Student: The target is a Desulfotalea psychrophila protein related to transcription regulators, possibly just one domain of it: MLSHPYLATKEIRSYSQKDSQRDRKRWYQAKATLDKKKNNKQNQQFMQDTYLEATSAILKTMGHPIRLKVLYLLLEGECSTGELLAQLQTSHPNLSQHLNILRAQGLVTSKRDHTFIRNSITDKRIRKMLIDLRSFFQPEQTNSK

The starting design is an 82-residue minibinder: SDDDDLDEMNKEMEKEIKEWAQEQADKIYPRLKKIFEKERKKAPEKISDEEFDKFMKVAGKILYDNPFDDLKEEWEAALKKN

Here is the predicted structure of the unmutated complex.
Amino acid sequence: MLSHPYLATKEIRSYSQKDSQRDRKRWYQAKATLDKKKNNKQNQQFMQDTYLEATSAILKTMGHPIRLKVLYLLLEGECSTGELLAQLQTSHPNLSQHLNILRAQGLVTSKRDHTFIRNSITDKRIRKMLIDLRSFFQPEQTNSK
Amino acid sequence: SDDDDLDEMNKEMEKEIKEWAQEQADKIYPRLKKIFEKERKKAPEKISDEEFDKFMKVAGKILYDNPFDDLKEEWEAALKKN
Repeated sequence: MLSHPYLATKEIRSYSQKDSQRDRKRWYQAKATLDKKKNNKQNQQFMQDTYLEATSAILKTMGHPIRLKVLYLLLEGECSTGELLAQLQTSHPNLSQHLNILRAQGLVTSKRDHTFIRNSITDKRIRKMLIDLRSFFQPEQTNSK
Repeated sequence: SDDDDLDEMNKEMEKEIKEWAQEQADKIYPRLKKIFEKERKKAPEKISDEEFDKFMKVAGKILYDNPFDDLKEEWEAALKKN
């Protein structure tokens, strides 16, 4: 009785079938939620306006030569403000203003390290976007991704 | 098999999300292009039509990638809900 193969097999199949049925139920529930969001006309318009504004803001922020060069330098690694200044032909106050703009748009994160401010790009979406942008304008043998 | 079916269902859903994201990008793109045509005219430096077209291709990719990534993340989170 305790070692009956049918019972052991039934428990394994029942557990496997229950897991499969739960996953399918979750799939259909998730699809219904997504379909409702996609088909809501008011949500579509709000989402389109939101992505238009967000994309426009990002592109305007990146469309300045100094800000774009800062972003490319930070792709290579975290930099202090002084390290950035050494690579740019601009004044410290002007660089600080551009860093403030980059921070306000969420493109750069900064943290204080004693008397220095360390600047970085930590958001994976922003890093991917910048890599794609750089590759698009420099498609040579540096085309590794 | 049941596992293969669910994997295929997930692949079809990702395709649907991708197509929907492209649809939204196509609707937004002319509005974005008009904004940046105005910005181009205001710029102190003239940029060529070819440079502007390249810039707008990047803009189009951002319009596609952002809603695609957002919906894909929501989809994946919904599948993992307890």

How does it sit?

Tutor: All structures and binding effects here are inferred by computation, not observed. The binder lays two helices against a helical surface. Its Met9, Met13 and Trp75 gather around target Trp27, its Leu32 rests on target Leu52, Thr55 and Ser56, and its second helix reaches target Met129, Leu133 and Phe136. Salt bridges flank these patches. Each step modifies the best design so far, the parent.

Student: What's Met9Gln likely to do to binding?

Tutor: Likely diminish it greatly. Methionine lies against target Trp27 and Tyr28, and with glutamine no reliable complex emerges. A polar amide probably suits those rings poorly.

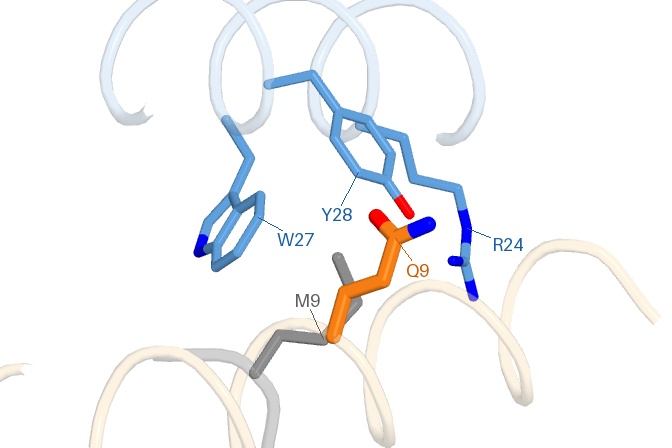
Met9Gln overlaid on the parent's pose, with the old side chain gray, the new orange, and target Arg24, Trp27 and Tyr28 blue. Dashes in these pictures mark polar contacts in a single prediction; a bond that most other predictions lack is treated as absent in the text.

Student: Do Val58Ile and Ile62Phe together leave affinity intact?

Tutor: No, predicted affinity rises sharply, and this becomes the parent. Binder position 58 keeps target Leu133 and trades Phe136 for Asp132. Binder position 62 keeps target Thr55 and Met129, leaves Leu59, and adds the target's Ile58, Arg125 and Ile126. The ring may fill that space better, though this step cannot apportion the credit.

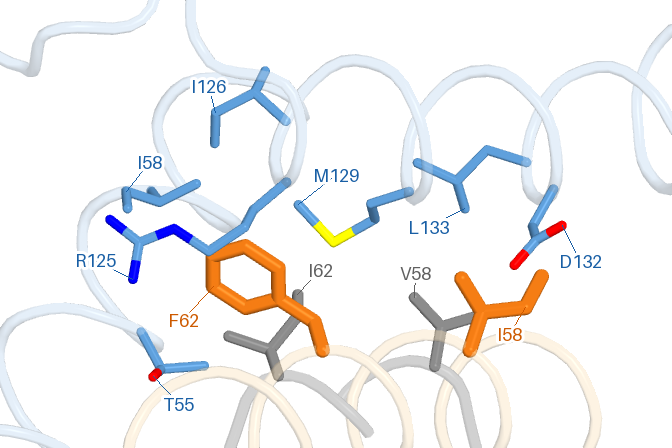
Val58Ile and Ile62Phe with target Thr55, Ile58, Ile126, Met129 and Leu133.

Student: Gain, loss or no change from Met13Trp with Lys27His?

Tutor: A large predicted loss. Tryptophan keeps methionine's contacts with target Trp27 and Lys31 and adds Leu34 and Lys38, while histidine, like lysine, touches target Gln48. Some packing disappears elsewhere, including binder Leu32 on target Leu59. The bulky indole may disturb the fit, but either replacement could be responsible.

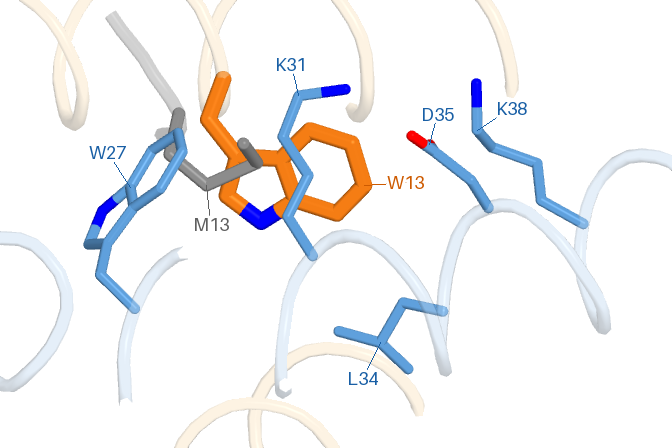
Met13Trp beside target Trp27, Lys31, Leu34 and Lys38.

Student: I'm thinking about Lys54Thr. Worth it?

Tutor: Probably not; binding is predicted to fall steeply. Lysine leans on target Phe136, and the threonine variant cannot be placed with confidence. A short, branched side chain may miss the ring or weaken the helix.

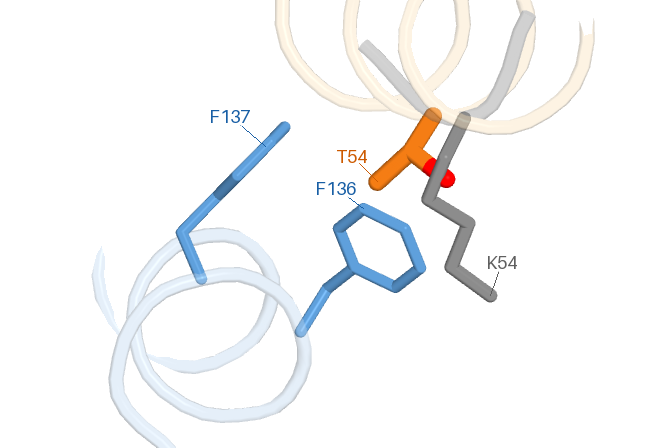
Lys54Thr overlaid on the parent's pose, near target Phe136 and Phe137.

Student: What's Phe62Leu likely to do?

Tutor: Likely weaken binding greatly, leaving no dependable pose. Phenylalanine spans from target Thr55 and Ile58 to Arg125, Ile126 and Met129. Since the binder's Ile58 is still present, the ring itself appears to matter.

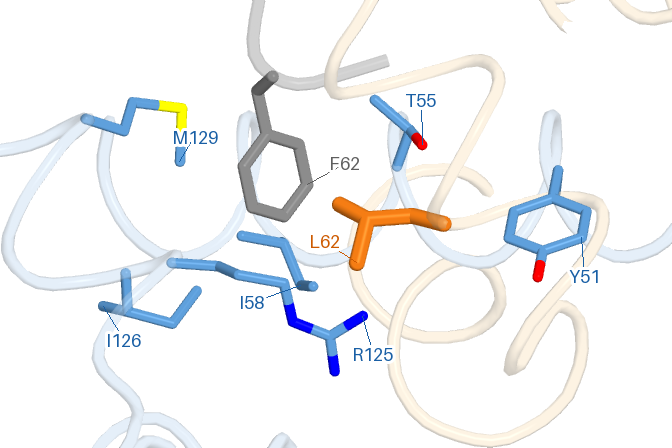
Phe62Leu overlaid on the parent's pose, among target Thr55, Ile58, Arg125, Ile126 and Met129.

Student: Does affinity survive Gln24Phe with Asp70Glu?

Tutor: No, computed affinity drops sharply, and the binder's placement becomes uncertain. In the parent, Gln24 hydrogen-bonds to target Gln48, while Asp70 engages target Tyr51 and Arg125. Phenylalanine cannot make that hydrogen bond, and glutamate moves the charge outward; either might do the harm.

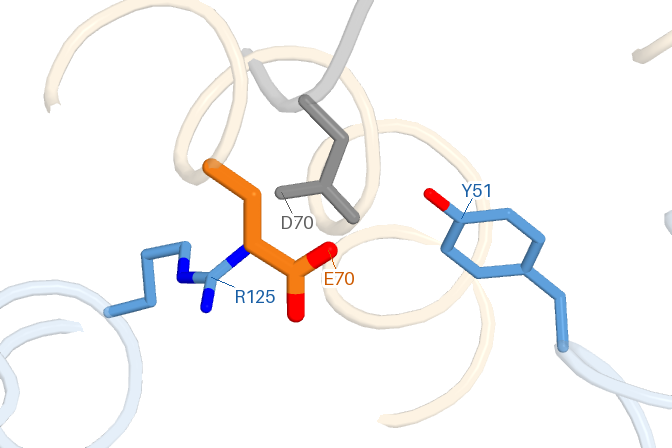
Asp70Glu overlaid on the parent's pose, beside target Tyr51 and Arg125.

Student: Gain, loss or no change from Gln24Met plus Leu32His?

Tutor: A heavy predicted loss, with no convincing complex. Methionine lacks the amide that bonds to target Gln48, and histidine brings polarity where leucine nestles among target Leu52, Thr55, Ser56 and Leu59. Both are plausible causes.

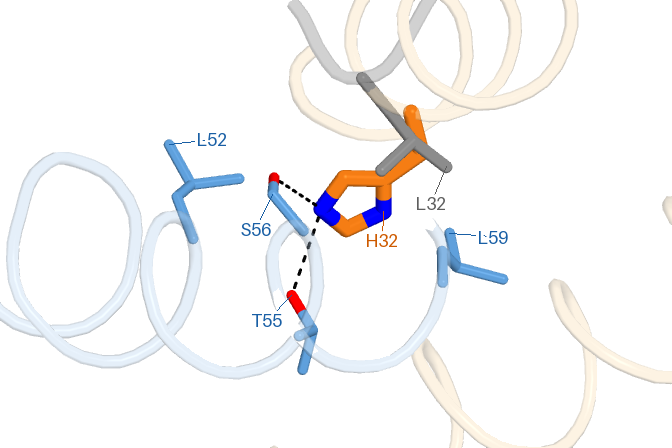
Leu32His with target Leu52, Thr55, Ser56 and Leu59.

Student: Would Met13Gln be worthwhile?

Tutor: Probably not; much weaker binding is expected. Methionine covers target Trp27 and Lys31, whereas glutamine yields no trustworthy pose. Alongside the tryptophan variant, this hints that the site prefers a flexible, nonpolar side chain of moderate size.

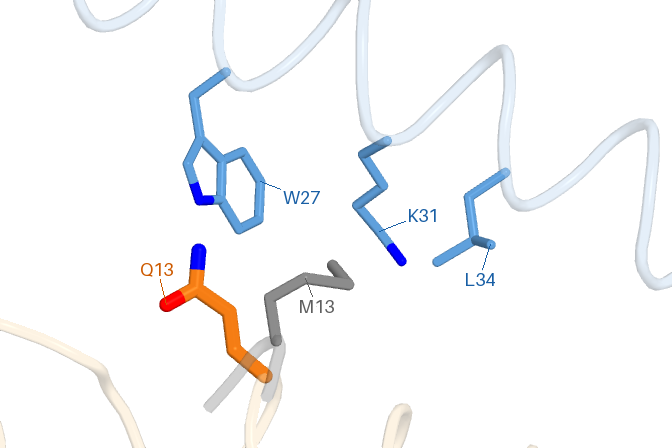
Met13Gln overlaid on the parent's pose, near target Trp27, Lys31 and Leu34.

Student: What should Leu71Val do to binding?

Tutor: Likely diminish it a great deal. Leucine touches target Met47; valine meets target Leu34 instead, the binder shifts, and its Asp70 stops packing against target Tyr51. Leucine's reach may help seat the helix.

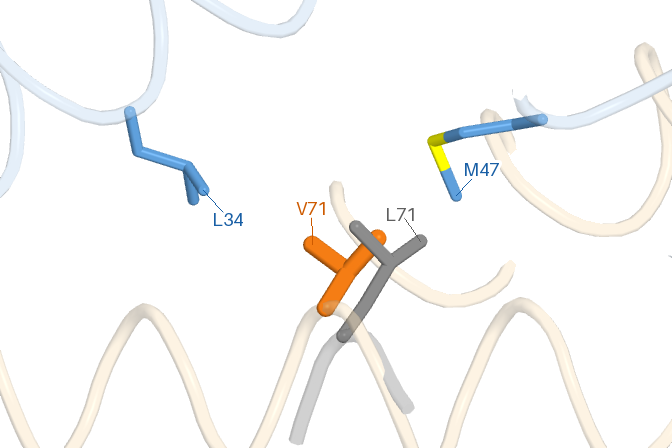
Leu71Val with target Leu34 and Met47.

Student: Do Asp5Gln and Lys54His preserve affinity?

Tutor: No, modelled affinity drops. Aspartate's salt bridge to target Arg24 becomes a hydrogen bond. Histidine retains lysine's contact with target Phe136, but binder Glu51 leaves target Phe137. Weaker charge attraction could contribute, though the two effects aren't separated.

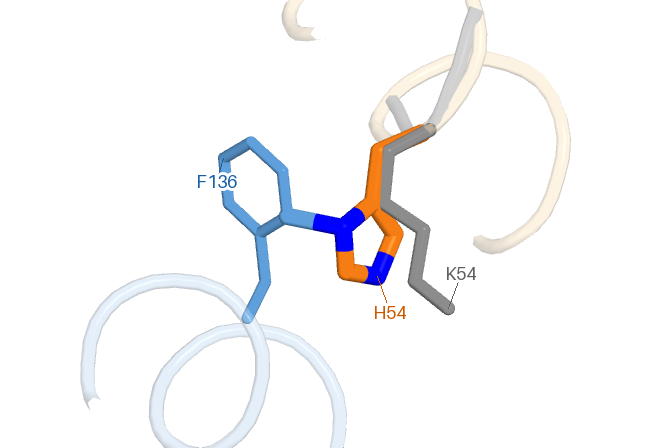
Lys54His beside target Phe136.

Student: Gain, loss or no change from Asn66Leu?

Tutor: A predicted gain, making this the new parent. Leucine gives up asparagine's hydrogen bond to target Arg125 but still lies against it and target Tyr51. Binder Ile28 and Leu63 now touch that tyrosine too. Nonpolar cover around the ring seems to outweigh the lost bond and binder Asp70's lost salt bridge to target Arg125.

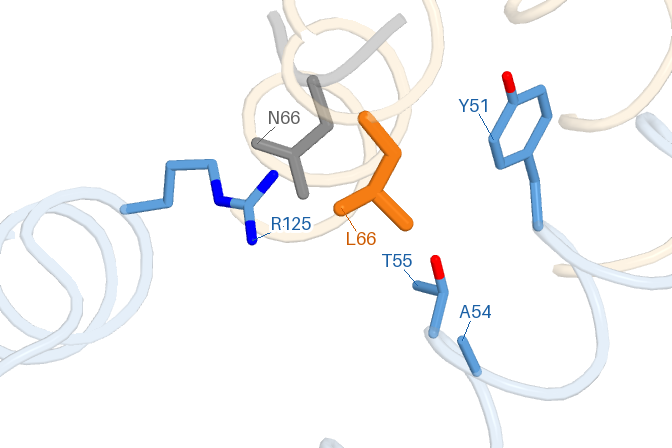
Asn66Leu with target Tyr51, Ala54, Thr55 and Arg125.

Student: How about Trp20Phe and Lys38Glu on the binder? Worth it?

Tutor: Not for binding; little change is expected, so the parent stays. Phenylalanine keeps tryptophan's contact with the target's Lys38 and adds its Gln44, so a smaller ring seems adequate. Binder position 38 has no lasting target contact either way.

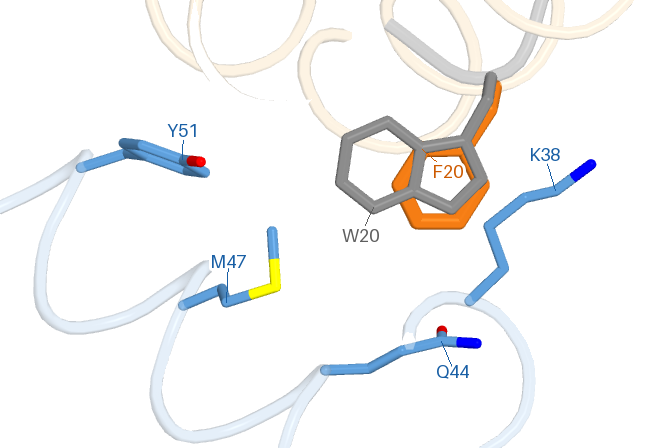
Trp20Phe with target Lys38, Gln44, Met47 and Tyr51.

Student: What are Leu63Phe and Asp65Asn likely to do?

Tutor: Likely reduce binding sharply. Binder position 63 switches from target Tyr51 to Thr55, which binder Phe62 no longer touches. Asparagine stays against target Arg125 but loses aspartate's salt bridge to target Lys128. Crowding, lost charge or both could explain it.

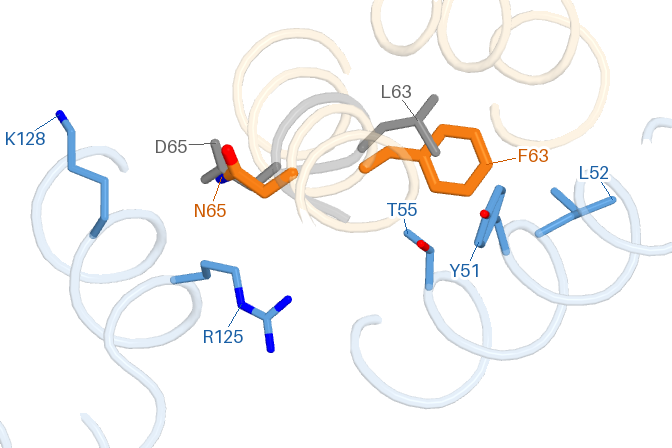
Leu63Phe and Asp65Asn with target Tyr51, Thr55, Arg125 and Lys128.

Student: Does Leu32Arg leave affinity intact?

Tutor: No, predicted affinity plunges, and no credible pose remains. Arginine would put a long, charged side chain where leucine fits between target Leu52, Thr55, Ser56 and Leu59. Burying that charge is probably costly.

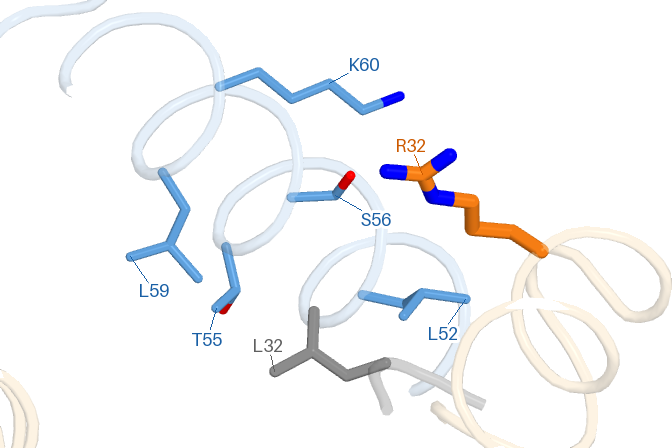
Leu32Arg overlaid on the parent's pose, among target Leu52, Thr55, Ser56 and Leu59.

Student: Gain, loss or no change from Glu74Tyr?

Tutor: Essentially no predicted change, and it isn't kept. Tyrosine forfeits the salt bridge to target Lys37 but still touches it, adding target Thr33 and Leu34. Extra packing may offset the lost charge pair.

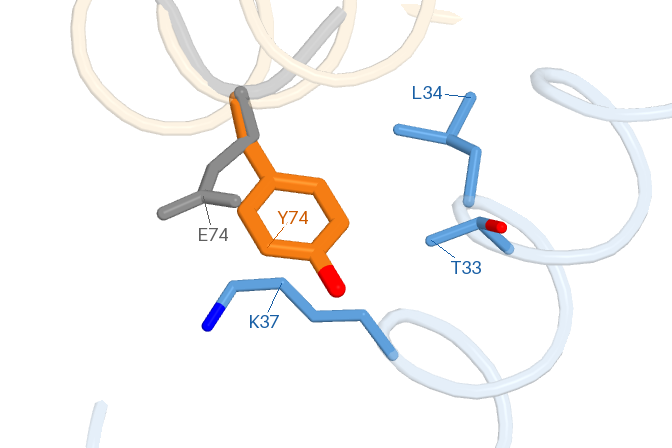
Glu74Tyr with target Thr33, Leu34 and Lys37.

Student: Is Leu79Val worth making?

Tutor: Not for binding, which is expected to stay about level, so the parent stands. Both side chains touch target Ala30, and the smaller one apparently suffices.

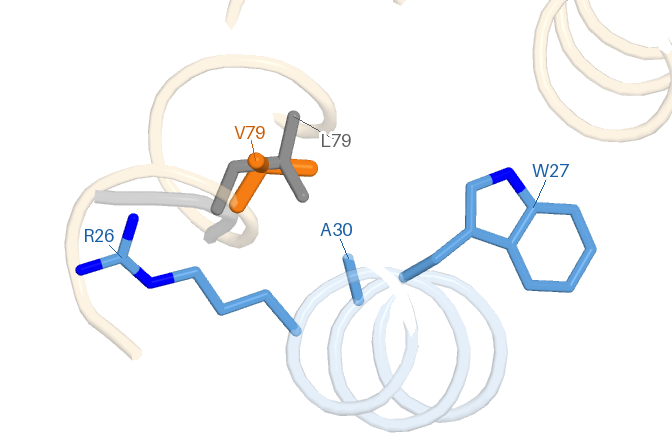
Leu79Val near target Arg26, Trp27 and Ala30.

Student: What's the likely effect of Lys27Tyr with Ile28Met?

Tutor: Likely next to nothing, and neither is carried forward. Both positions still meet target Gln48, and methionine keeps target Tyr51 while losing Leu52. Binder Arg31 also loses its salt bridge to target Asp49. The contacts don't explain why these losses are tolerated.

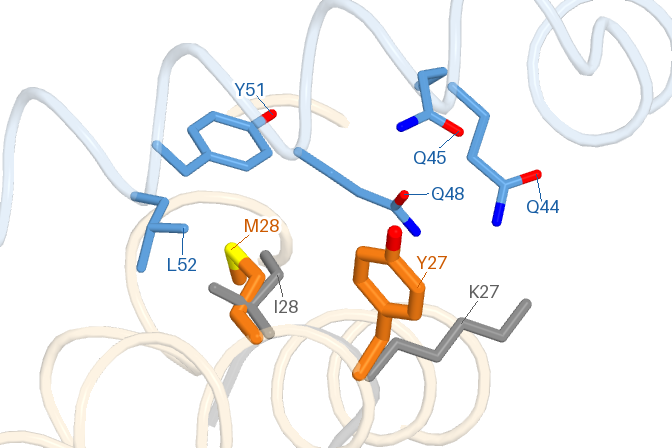
Lys27Tyr and Ile28Met with target Gln48, Tyr51 and Leu52.

Student: With Leu66 now in the parent, does Phe62Leu leave affinity intact?

Tutor: No, computed affinity drops, though less severely than before. Leucine holds target Thr55, Ile58 and Met129 but misses Arg125 and Ile126, and binder Asp65 loses its salt bridge to target Lys128. Again, phenylalanine's reach seems important.

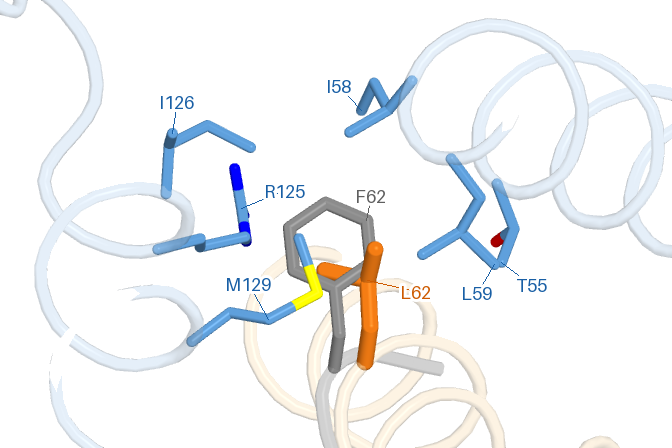
Phe62Leu with target Thr55, Ile58, Arg125, Ile126 and Met129.

Student: Which design comes out best?

Tutor: The one carrying Val58Ile, Ile62Phe and Asn66Leu. It has a confidently modelled interface and is predicted to bind far better than the start: SDDDDLDEMNKEMEKEIKEWAQEQADKIYPRLKKIFEKERKKAPEKISDEEFDKFMKIAGKFLYDLPFDDLKEEWEAALKKN

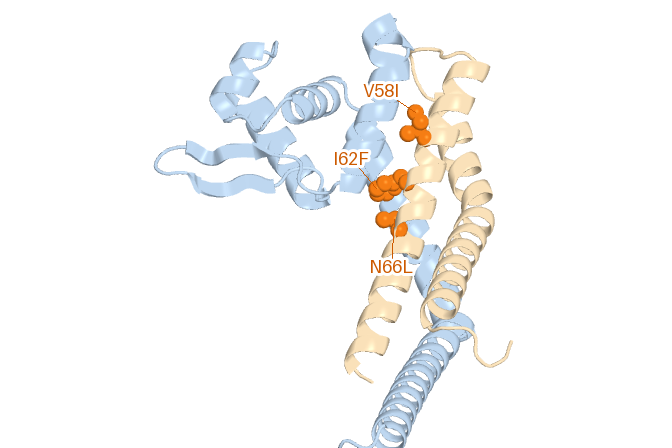
The final complex, with the target pale blue, the binder pale orange, and Val58Ile, Ile62Phe and Asn66Leu as orange spheres.

Student: So what does this target want from a binder?

Tutor: The predictions favor well-fitted nonpolar side chains along its helices. They prefer phenylalanine at binder position 62, spanning from target Thr55 to Ile126, and leucine at 66 against target Tyr51. The binder's Ile58 accompanies them, but its separate value is unknown. They also favor keeping methionine at binder positions 9 and 13 around target Trp27, leucine at 32 between target Leu52 and Leu59, leucine at 71, and the long lysine at 54 against target Phe136.

Binder positions 20, 27, 28, 38, 74 and 79 tolerate the replacements tried, without predicted benefit. The binder's polar contacts from Asp5, Gln24, Asp65 and Asp70 look prudent to retain, though that evidence comes only from paired replacements. Above all, the predictions argue against polar or charged side chains at binder positions 9, 13 and 32, and against shortening those at 54, 62 and 71.